The surface this binder covers is a patchwork. Strands supply greasy valine and isoleucine side chains, acidic residues lie along one side, and a loop adds small residues, exposed backbone and a pair of arginines. The target is a bacterial Uma2 family endonuclease, and the binder is a nanobody, which reaches it with three loops: CDR1, CDR2 and CDR3. The structures here were modelled, and each result is a computed shift in binding that nobody has measured.

Target sequence: MFLAIERHVEANKLGEVFFAPVDVVLDEKNVVQPDLVFVSAANAGLLERRGIIGPPDLLVEIISASSLRRDRYDKRELYARFAVKEYWLADVANRSLEVLTLKPAAYQLLSCATNAGRIRSEVLPGFELDLASLD

Starting nanobody: QVQLQESGGGLVQPGGSLRLSCAASGLTFRNTIMSWYRQAPGKERELVATTYGSSGTTQYADSVKGRFTISRDNAKNTVSLQMNSLKPEDTAVYYCNLLSYRGGVLDAYWGQGTQVTVSS

Predicted structure:
């Protein structure tokens, strides 16, 4: 999944992709370390040598047992508060991917797939990923 | 040492406008987050507007969207807040805030505040 995102971004010159570990500074109390970050070319001013200074266009989190339900709800609310345009939740154990897009009040589900199926993204135009192709 | 100096506060009638300015010194400003916060008496300090990095990406509290505009001038090391269509509920002390992130260390700096009063 992550390599597919990076290839698409590079091929279409959409911006930059960063894999963990990477710091994203949202405010004094909220520095996060997502599993993948995409910063569009239009947002390149957020990029610094040692981190991303402000809300990126896309954050991806991989679900783990140690970061369960409360962290997922807190991060969803946090990223919406800072206007991160898309937030993806990847669950490797269940082979699922949810793409959330920001609307005025909260995130709404834009695309999702479980085991098989295609997902899409508004911040990554033309991107499609078939979960059946992932092993 | 980092110093932040706010200016531009004052008394204004409802529907009026004010422009706040914050001059920052003692830092390289390309890797900073600059924000305006406000605090009314008896209430907690709240975020009003933020500008990120050198690109000027901005965000606003819902209560001020469409009325306030944050801008930054990296050459002059200033951040400004243009406040239009002011309402009595905008009455507060407004604070300039600067966040610096260098080498994995986050430092926060605050100005002394400037009073904005919206009253007929």
């Amino acid at each position: 999944m992550f390599l597919a995102i990076e290839r698409h971004v590079e091929a279409n010159k959409l911006g930059e992709v960063f894999f963990a570990p990477v710091d994203v500074v949202l405010d004094e109390k909220n520095v996060v370390q997502p599993d993948l970050v995409f910063v569009s070319a239009a947002n390149a001013g957020l990029l610094e040598r040692r981190g991303i200074i402000g809300p990126p266009d896309l954050l991806v989190e991989i679900i783990s047992a140690s970061s369960l339900r409360r962290d997922r709800y807190d991060k969803r609310e946090l990223y919406a508060r800072f206007a991160v345009k898309e937030y993806w939740l990847a669950d490797v154990a269940n082979r699922s991917l949810e793409v959330l897009t920001l609307k005025p009040a909260a995130y709404q589900l834009l695309s999702c797939a479980t085991n098989a199926g295609r997902i899409r993204s508004e911040v990554l135009p033309g991107f499609e990923l078939d979960l059946a192709s992932l092993d | 040492q980092v110093q932040l100096q706010e200016s531009g506060g004052g008394l204004v009638q409802p529907g009026g406008s004010l422009r706040l300015s914050c001059a920052a010194s003692g830092l390289t400003f390309r890797n900073t987050i600059m924000s305006w916060y406000r605090q009314a008496p008896g209430k907690e300090r709240e975020l009003v507007a933020t500008t990120y990095g050198s690109s000027g990406t901005t965000q606003y509290a819902d209560s001020v969207k469409g009325r306030f505009t944050i801008s930054r001038d990296n050459a002059k090391n200033t951040v400004s807040l243009q406040m239009n269509s002011l309402k009595p509920e905008d009455t507060a002390v407004y604070y300039c805030n600067l966040l610096s992130y260098r080498g994995g260390v986050l430092d926060a700096y605050w100005g002394q505040g400037t009073q904005v009063t919206v009253s007929s």

Residues are numbered sequentially along each chain. In the starting model, the binder's Tyr101 (CDR3) lay against the target's Val25 and Ile53 and hydrogen-bonded to Asp23. Leu99, Leu106 and Ala108, also in CDR3, sat by the acidic stretch at Asp27 and Glu28. From CDR2, Tyr52 covered Leu46, Gly54 and Pro55, Thr57 hydrogen-bonded to Asn43, and Gln59 reached Phe82. In CDR1, Ile33 met Val25 and Ile53, while Asn31 rested on Glu48.

Each design below changed the working design, meaning the best one so far. A mutation was carried forward only if predicted binding improved.

### Design 1: Leu99 to Lys

Leu99, in CDR3, rested on the target's Asp27 and Glu28. The mutation put a positive charge beside two negative ones, which looks attractive on paper.

Logged Leu99 to Lys. Predicted affinity for the target: much worsened. The working design stayed as it was. The model gave no dependable placement for Lys99, so its contacts can't be read. Perhaps the leucine's greasy contact with the carbon portions of those acidic side chains was worth more than the added charge.

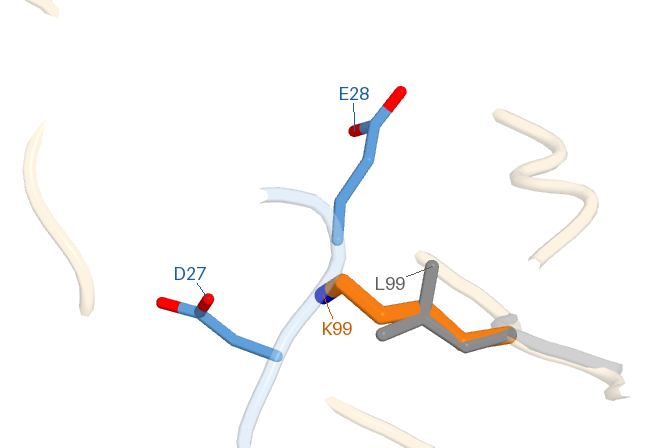
Leu99 to Lys in the binder, with the old side chain in gray, the new one in orange and the target's Asp27 and Glu28 in blue, the variant being laid onto the earlier design's pose. Throughout, dashed lines are the polar contacts of just the one model drawn; the text counts only contacts that most of the models share.

### Design 2: Ser54 to Tyr

Ser54, in CDR2, only just reached the target's Gly45. Tyrosine would add a large aromatic ring there.

The way I see it, Ser54 to Tyr was a heavy predicted loss for binding, and serine was kept. No trustworthy position emerged for Tyr54. A likely reason is bulk: the ring may have needed more room than this close-fitting spot offered.

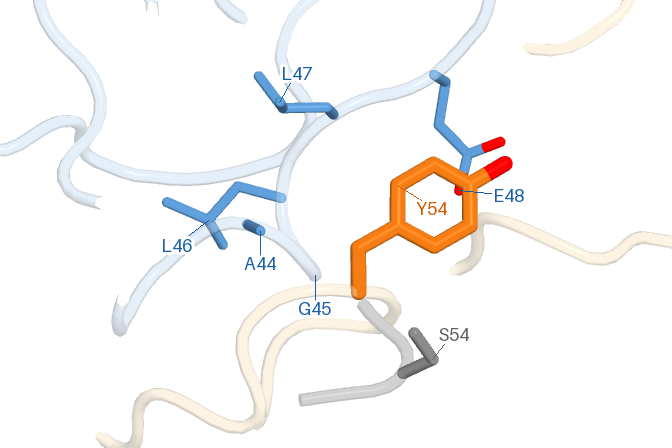
Ser54 to Tyr in the binder, laid onto the earlier design's pose, near the target's Ala44, Gly45, Leu46, Leu47 and Glu48.

### Design 3: Gly103 to Ile

Gly103, in CDR3, had a slight contact with the target's Arg50. Isoleucine would bring a branched, greasy side chain to a charged neighbor.

For this binder, Gly103 to Ile was predicted to hinder binding, so glycine remained. The modelled interface was too uncertain to show what Ile103 touched. A greasy side chain offers an arginine no charge partner, which may be part of the reason.

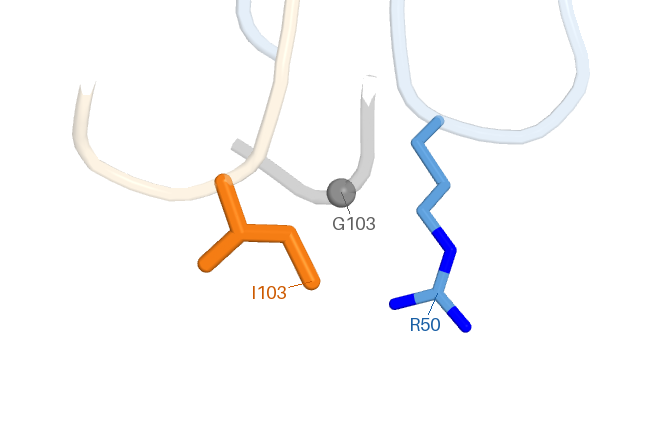
Gly103 to Ile in the binder, laid onto the earlier design's pose, beside the target's Arg50.

### Design 4: Thr57 to Ile

Thr57, in CDR2, hydrogen-bonded to the target's Asn43. Isoleucine has a similar branched shape but no hydroxyl.

The effect of Thr57 to Ile on binding, judged against the working design, was a large predicted reduction. Threonine stayed. The new side chain could not be placed with confidence, but isoleucine's side chain cannot hydrogen-bond, so losing the link to Asn43 is a reasonable suspect.

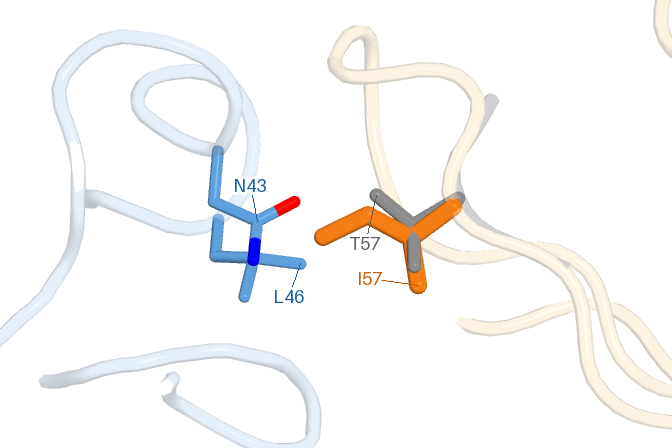
Thr57 to Ile in the binder, laid onto the earlier design's pose, near the target's Asn43 and Leu46.

### Design 5: Thr57 to Val, Gln59 to Tyr and Leu99 to His

Three mutations came together. Thr57 hydrogen-bonded to the target's Asn43. Gln59, also in CDR2, lay on Phe82, and its side chain hydrogen-bonded to that residue's backbone. Leu99 covered Asp27 and Glu28.

Logged Thr57 to Val, Gln59 to Tyr and Leu99 to His. Predicted affinity for the target: much worsened. None was carried forward. With no reliable model of the new contacts, the damage can't be divided among the three. Valine, like isoleucine before it, lacks the side-chain polarity to bond with Asn43, which may have contributed.

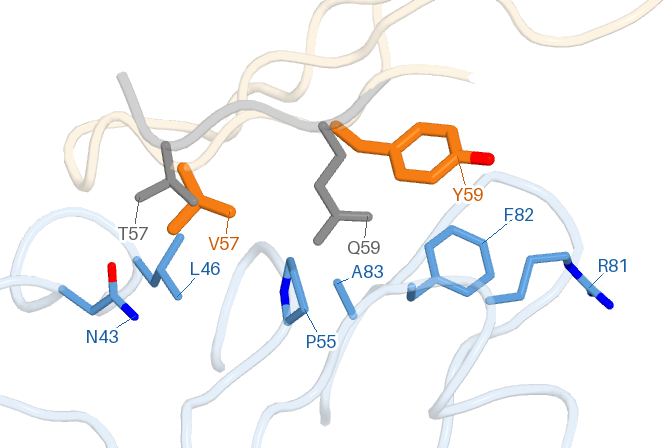
Thr57 to Val and Gln59 to Tyr in the binder, laid onto the earlier design's pose, near the target's Asn43, Leu46, Pro55, Arg81, Phe82 and Ala83.

### Design 6: Gly53 to Asn

Gly53, in CDR2, skimmed the target's Gly45 and Ile53. Having no side chain, it could do little more.

The way I see it, Gly53 to Asn was a predicted gain for binding, and it joined the working design. The Asn53 side chain hydrogen-bonded to the backbone of Gly45. Nearby, Ser54 settled on Leu46 and Thr57 on Pro55. The likely reason is that a short polar side chain could use exposed backbone that glycine had left unanswered.

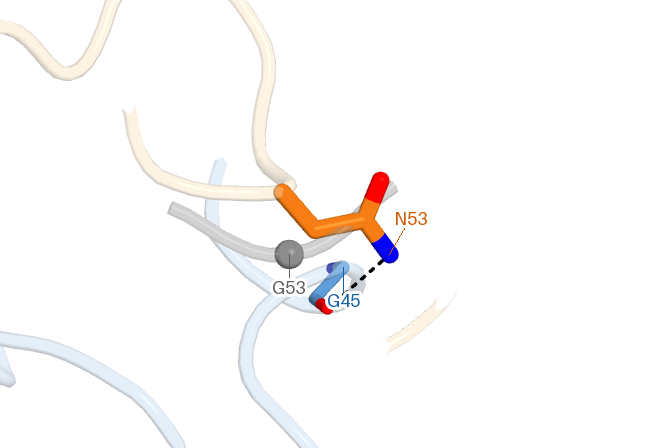
Gly53 to Asn in the binder, beside the target's Gly45.

### Design 7: Ser54 to Glu

In the new working design, Ser54 hydrogen-bonded to the target's Asn43 and touched Gly45 and Leu46. Glutamate is longer and negatively charged.

For this binder, Ser54 to Glu was predicted to hinder binding, so serine was retained. Glu54 held no lasting contact with the target, and Thr57 lost Pro55, although Ala108 gained contact with Glu28. The small, mostly uncharged surroundings probably gave the new charge nothing to pair with.

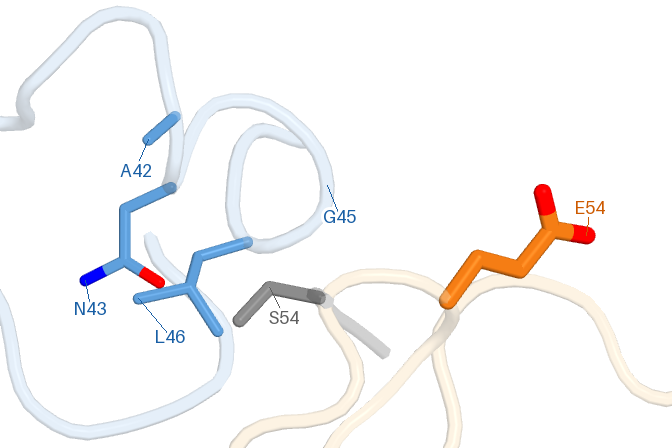
Ser54 to Glu in the binder, near the target's Ala42, Asn43, Gly45 and Leu46.

### Design 8: Tyr101 to His

Tyr101, in CDR3, lay against the target's Val25 and Ile53 and hydrogen-bonded to Asp23. Histidine keeps a ring, but a smaller and more polar one.

The effect of Tyr101 to His on binding, judged against the working design, was a large predicted reduction. Tyrosine stayed. The model did not settle on a credible arrangement for His101. A smaller, more polar ring may simply have covered the greasy strand surface less well.

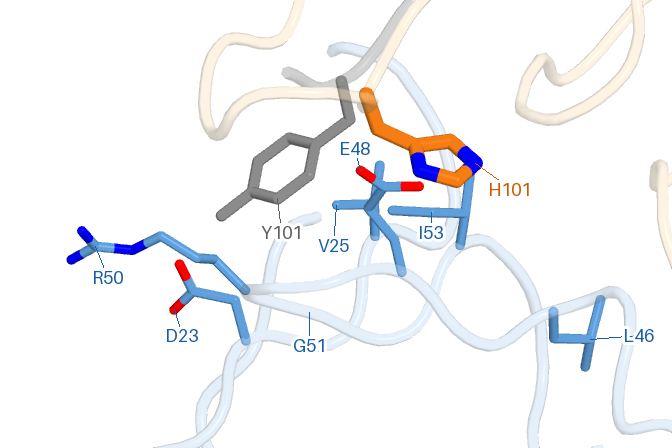
Tyr101 to His in the binder, laid onto the earlier design's pose, near the target's Asp23, Val25, Leu46, Glu48, Arg50, Gly51 and Ile53.

### Design 9: Gly103 to Asp

Gly103 still had only a glancing contact with the target's Arg50. Aspartate would place a negative charge next to that positive one.

Logged Gly103 to Asp. Predicted affinity for the target: improved. The mutation was carried forward. Asp103 lay against Arg50 and formed a salt bridge with it, while Asn31 gained contact with Ile53. Opposite charges are the probable reason, and they also set this mutation apart from the earlier isoleucine.

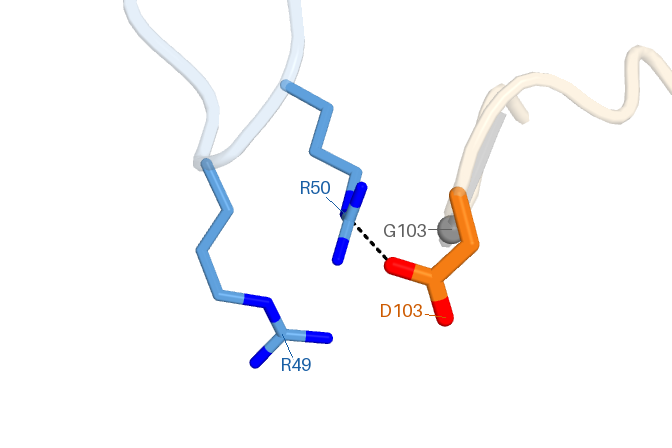
Gly103 to Asp in the binder, near the target's Arg49 and Arg50.

### Design 10: Tyr101 to Leu

Tyr101 kept its hydrogen bond to the target's Asp23 and its contacts with Val25 and Ile53. Leucine is greasy but has neither ring nor hydroxyl.

The way I see it, Tyr101 to Leu was a predicted loss for binding, and it was not kept. Leu101 touched Gly51 and Ile53 but no longer reached Asp23 or Val25. The Asp103 salt bridge with Arg50 and the Leu106 contact with Glu28 also went. Leucine probably could not replace both the ring's coverage and the hydroxyl's polarity.

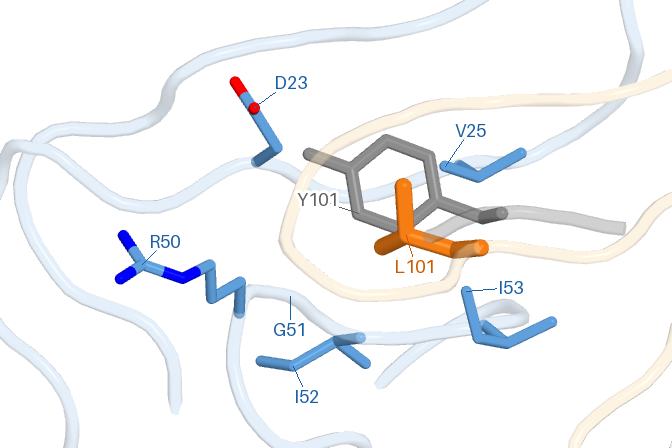
Tyr101 to Leu in the binder, near the target's Asp23, Val25, Arg50, Gly51, Ile52 and Ile53.

### Design 11: Ala108 to Met

Ala108, late in CDR3, was just within reach of the target's Glu28. Methionine is longer and flexible.

For this binder, Ala108 to Met was predicted to be binding-neutral, so alanine stayed in the working design. Met108 did lie against Glu28, but Leu106 lost its own contact there and Asp103 lost its salt bridge with Arg50. The gain and the losses may have cancelled out.

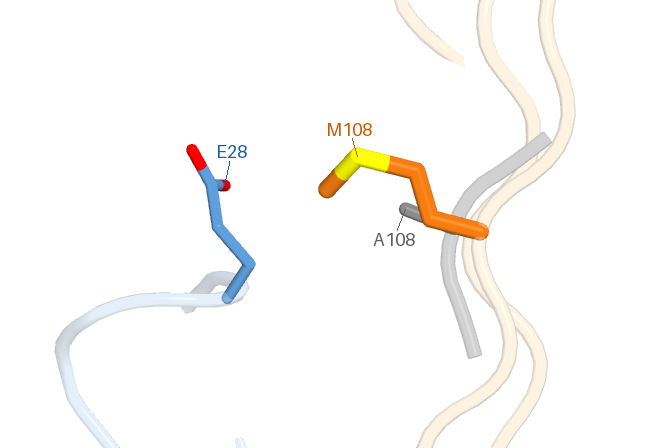
Ala108 to Met in the binder, beside the target's Glu28.

### Design 12: Ser54 to Gly, Thr57 to Gln and Tyr101 to Leu

Ser54 hydrogen-bonded to the target's Asn43 and touched Leu46. Thr57 rested on Pro55, and Tyr101 held Asp23, Val25 and Ile53.

The effect of Ser54 to Gly, Thr57 to Gln and Tyr101 to Leu on binding, judged against the working design, was neutral by prediction. None was adopted. Gln57 hydrogen-bonded to Asn43 and to the backbone of Pro55, and the backbone of Ser55 also bonded to Asn43. Leu101 kept only Gly51, and the Asp103 salt bridge and the Leu106 contact disappeared. New polar contacts in CDR2 may have offset losses in CDR3.

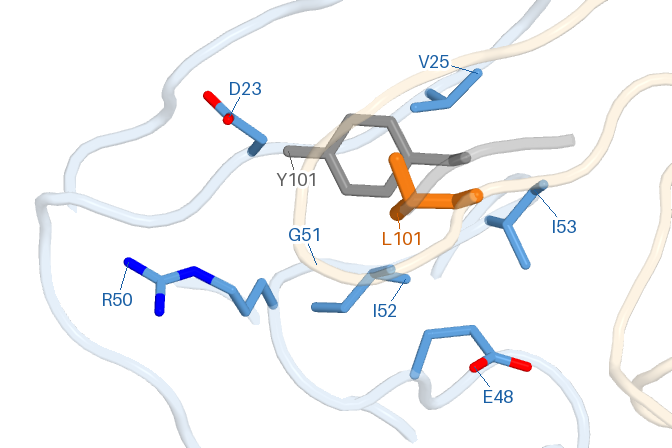
Tyr101 to Leu in the binder, shown from the triple mutant, near the target's Asp23, Val25, Glu48, Arg50, Gly51, Ile52 and Ile53.

### Design 13: Asn31 to Ala, Thr57 to Gln and Tyr101 to Leu

Asn31, in CDR1, touched the target's Ile53, and its side chain hydrogen-bonded to the backbones of Gly45 and Leu47. Thr57 and Tyr101 were as before.

Logged Asn31 to Ala, Thr57 to Gln and Tyr101 to Leu. Predicted affinity for the target: maintained. The working design did not change. Ala31 moved onto Glu48, Gln57 bonded to the backbone of Pro55, and Leu101 touched Val25, Gly51 and Ile53 without the bond to Asp23. Tyr52 lost a hydrogen bond to the backbone of Leu26, while Asn53 gained contact with Gly45. The contacts don't reveal which mutation helped or hurt.

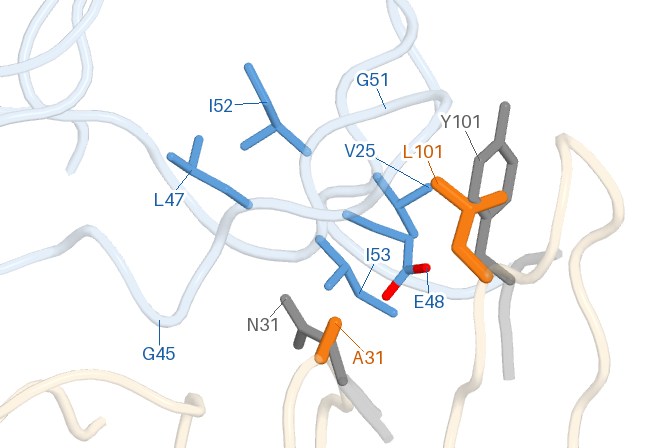
Asn31 to Ala and Tyr101 to Leu in the binder, near the target's Val25, Gly45, Leu47, Glu48, Gly51, Ile52 and Ile53.

### Design 14: Asn31 to Ala, Ser54 to Gly and Ala108 to Met

Asn31 and Ser54 held the polar contacts just described, and Ala108 sat at the edge of Glu28. Two of these mutations removed side-chain hydrogen bonds, and the third added length.

The way I see it, Asn31 to Ala, Ser54 to Gly and Ala108 to Met were together a predicted gain for binding. All three entered the working design. Ala31 met Leu46 and Ile53, and its backbone bonded to Glu48, as did that of Arg30. Ser55 bonded to the backbone of Ala42, and Met108 covered Glu28. Tyr52 lost its bond to Leu26, and Thr57 its contact with Pro55. Smaller side chains may have let the loops sit closer, but the credit can't be split.

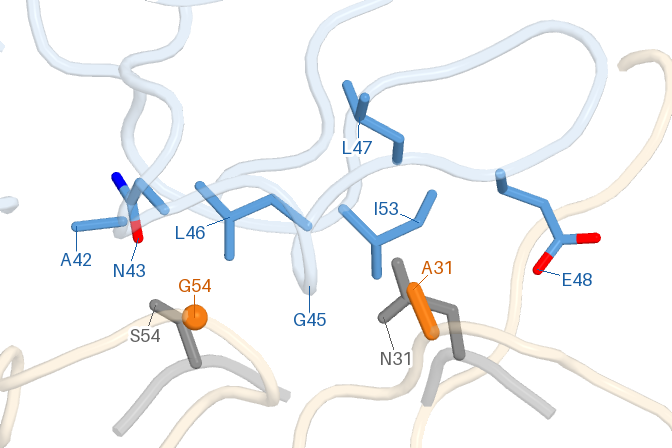
Asn31 to Ala and Ser54 to Gly in the binder, near the target's Ala42, Asn43, Gly45, Leu46, Leu47, Glu48 and Ile53.

### Design 15: Tyr101 to Leu

The leucine mutation was tried alone again, now in the updated background. Tyr101 still bonded to the target's Asp23 and covered Val25 and Ile53.

For this binder, Tyr101 to Leu was predicted to hinder binding, so tyrosine stayed. Leu101 touched Val25 and Gly51 but lost Asp23 and Ile53. Ile33 also left Val25, and Ala31 left Ile53. A new salt bridge from Arg30 to Glu48 evidently did not compensate. As before, the missing ring and hydroxyl are the likely cause.

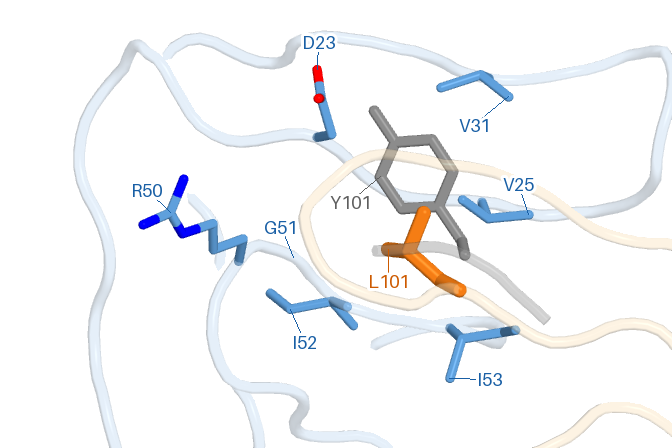
Tyr101 to Leu in the binder, near the target's Asp23, Val25, Val31, Arg50, Gly51, Ile52 and Ile53.

### Design 16: Arg30 to Lys, Gly54 to Leu and Tyr101 to Phe

Arg30, in CDR1, lay on the target's Glu48 and bonded to it through its backbone. Gly54 passed close to Asn43, Gly45 and Leu46. Tyr101 kept its usual contacts, and phenylalanine would preserve its ring but not its hydroxyl.

The effect of Arg30 to Lys, Gly54 to Leu and Tyr101 to Phe on binding, judged against the working design, was a large predicted reduction. None was kept. The modelled contacts were too unsure to interpret, and the three can't be separated. Leucine's bulk at 54 and the lost hydroxyl at 101 are both plausible contributors.

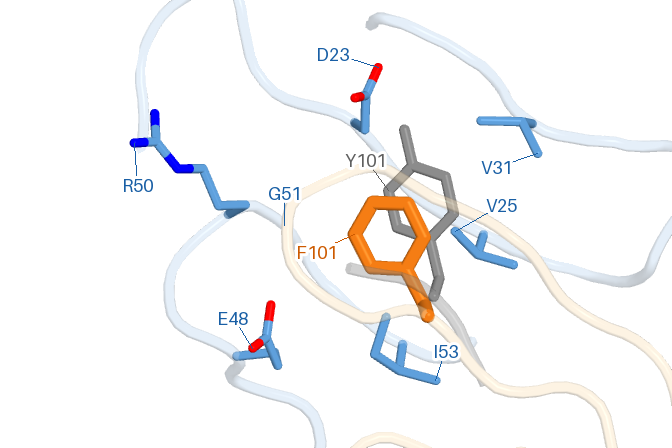
Tyr101 to Phe in the binder, near the target's Asp23, Val25, Val31, Glu48, Arg50, Gly51 and Ile53.

### Design 17: Asn53 to Tyr

Asn53 rested on the target's Gly45. Tyrosine would exchange a compact polar side chain for a large aromatic one.

Logged Asn53 to Tyr. Predicted affinity for the target: much worsened. Asparagine stayed. Tyr53 still touched Gly45, but Arg30 and Ala31 lost their backbone bonds to Glu48, and Ala31 left Leu46. Tyr52 regained its bond to Leu26, and Asp103 paired with Arg49, without rescuing the prediction. The larger ring probably disturbed the neighboring CDR1 contacts.

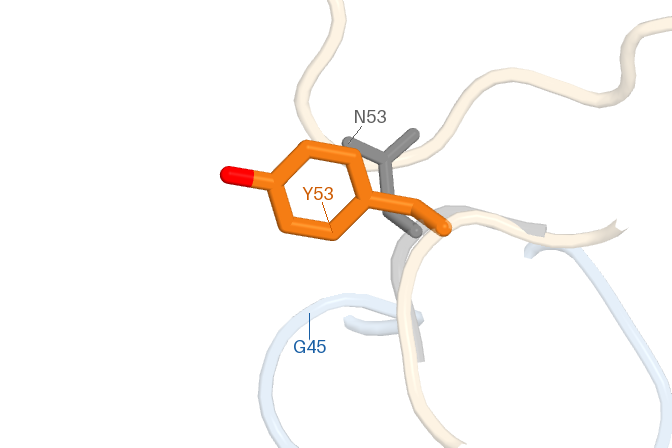
Asn53 to Tyr in the binder, beside the target's Gly45.

### The final design

The best design was the one reached at Design 14, carrying Asn31 to Ala, Gly53 to Asn, Ser54 to Gly, Gly103 to Asp and Ala108 to Met. Its predicted binding was far better than the start's, and its modelled interface was confident.

Final nanobody: QVQLQESGGGLVQPGGSLRLSCAASGLTFRATIMSWYRQAPGKERELVATTYNGSGTTQYADSVKGRFTISRDNAKNTVSLQMNSLKPEDTAVYYCNLLSYRDGVLDMYWGQGTQVTVSS

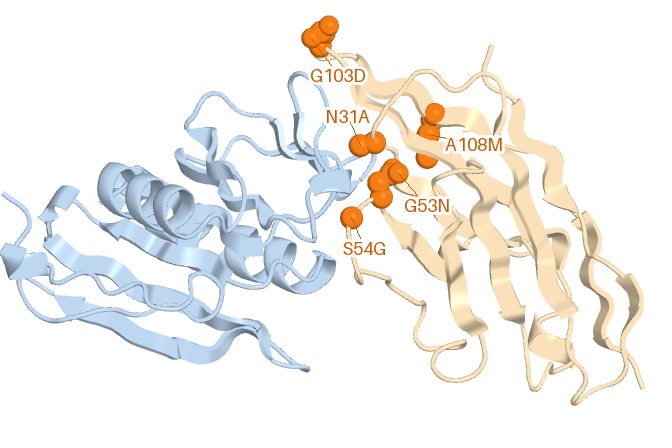
The whole final complex, with the target in pale blue, the binder in pale orange and the side chains that differ from the start as orange spheres.

### What this target wants from a binder

The predictions favor tyrosine at binder position 101, where a ring can cover the target's Val25 and Ile53 while a hydroxyl serves Asp23. Leucine alone lost ground twice, and histidine lost more. Leucine held level only alongside other mutations.

By the acidic stretch, they favor a greasy residue at 99: lysine failed there, and histidine failed within a group. Methionine at 108 suited the final combination but was neutral alone.

Where CDR2 crosses Gly45, compact residues fared best. Asparagine at 53 helped, and tyrosine there did not. At 54, avoid tyrosine and glutamate; glycine was accepted only in company, and leucine appeared in a failed group. At 57, keep a polar side chain: threonine worked, glutamine was tolerated in mixtures, and isoleucine failed.

Near Arg50, a negative charge at 103 was favored over a greasy side chain, though that salt bridge came and went between models and is absent from the final contacts. Alanine at 31 belonged to a successful group, so its own share remains unknown.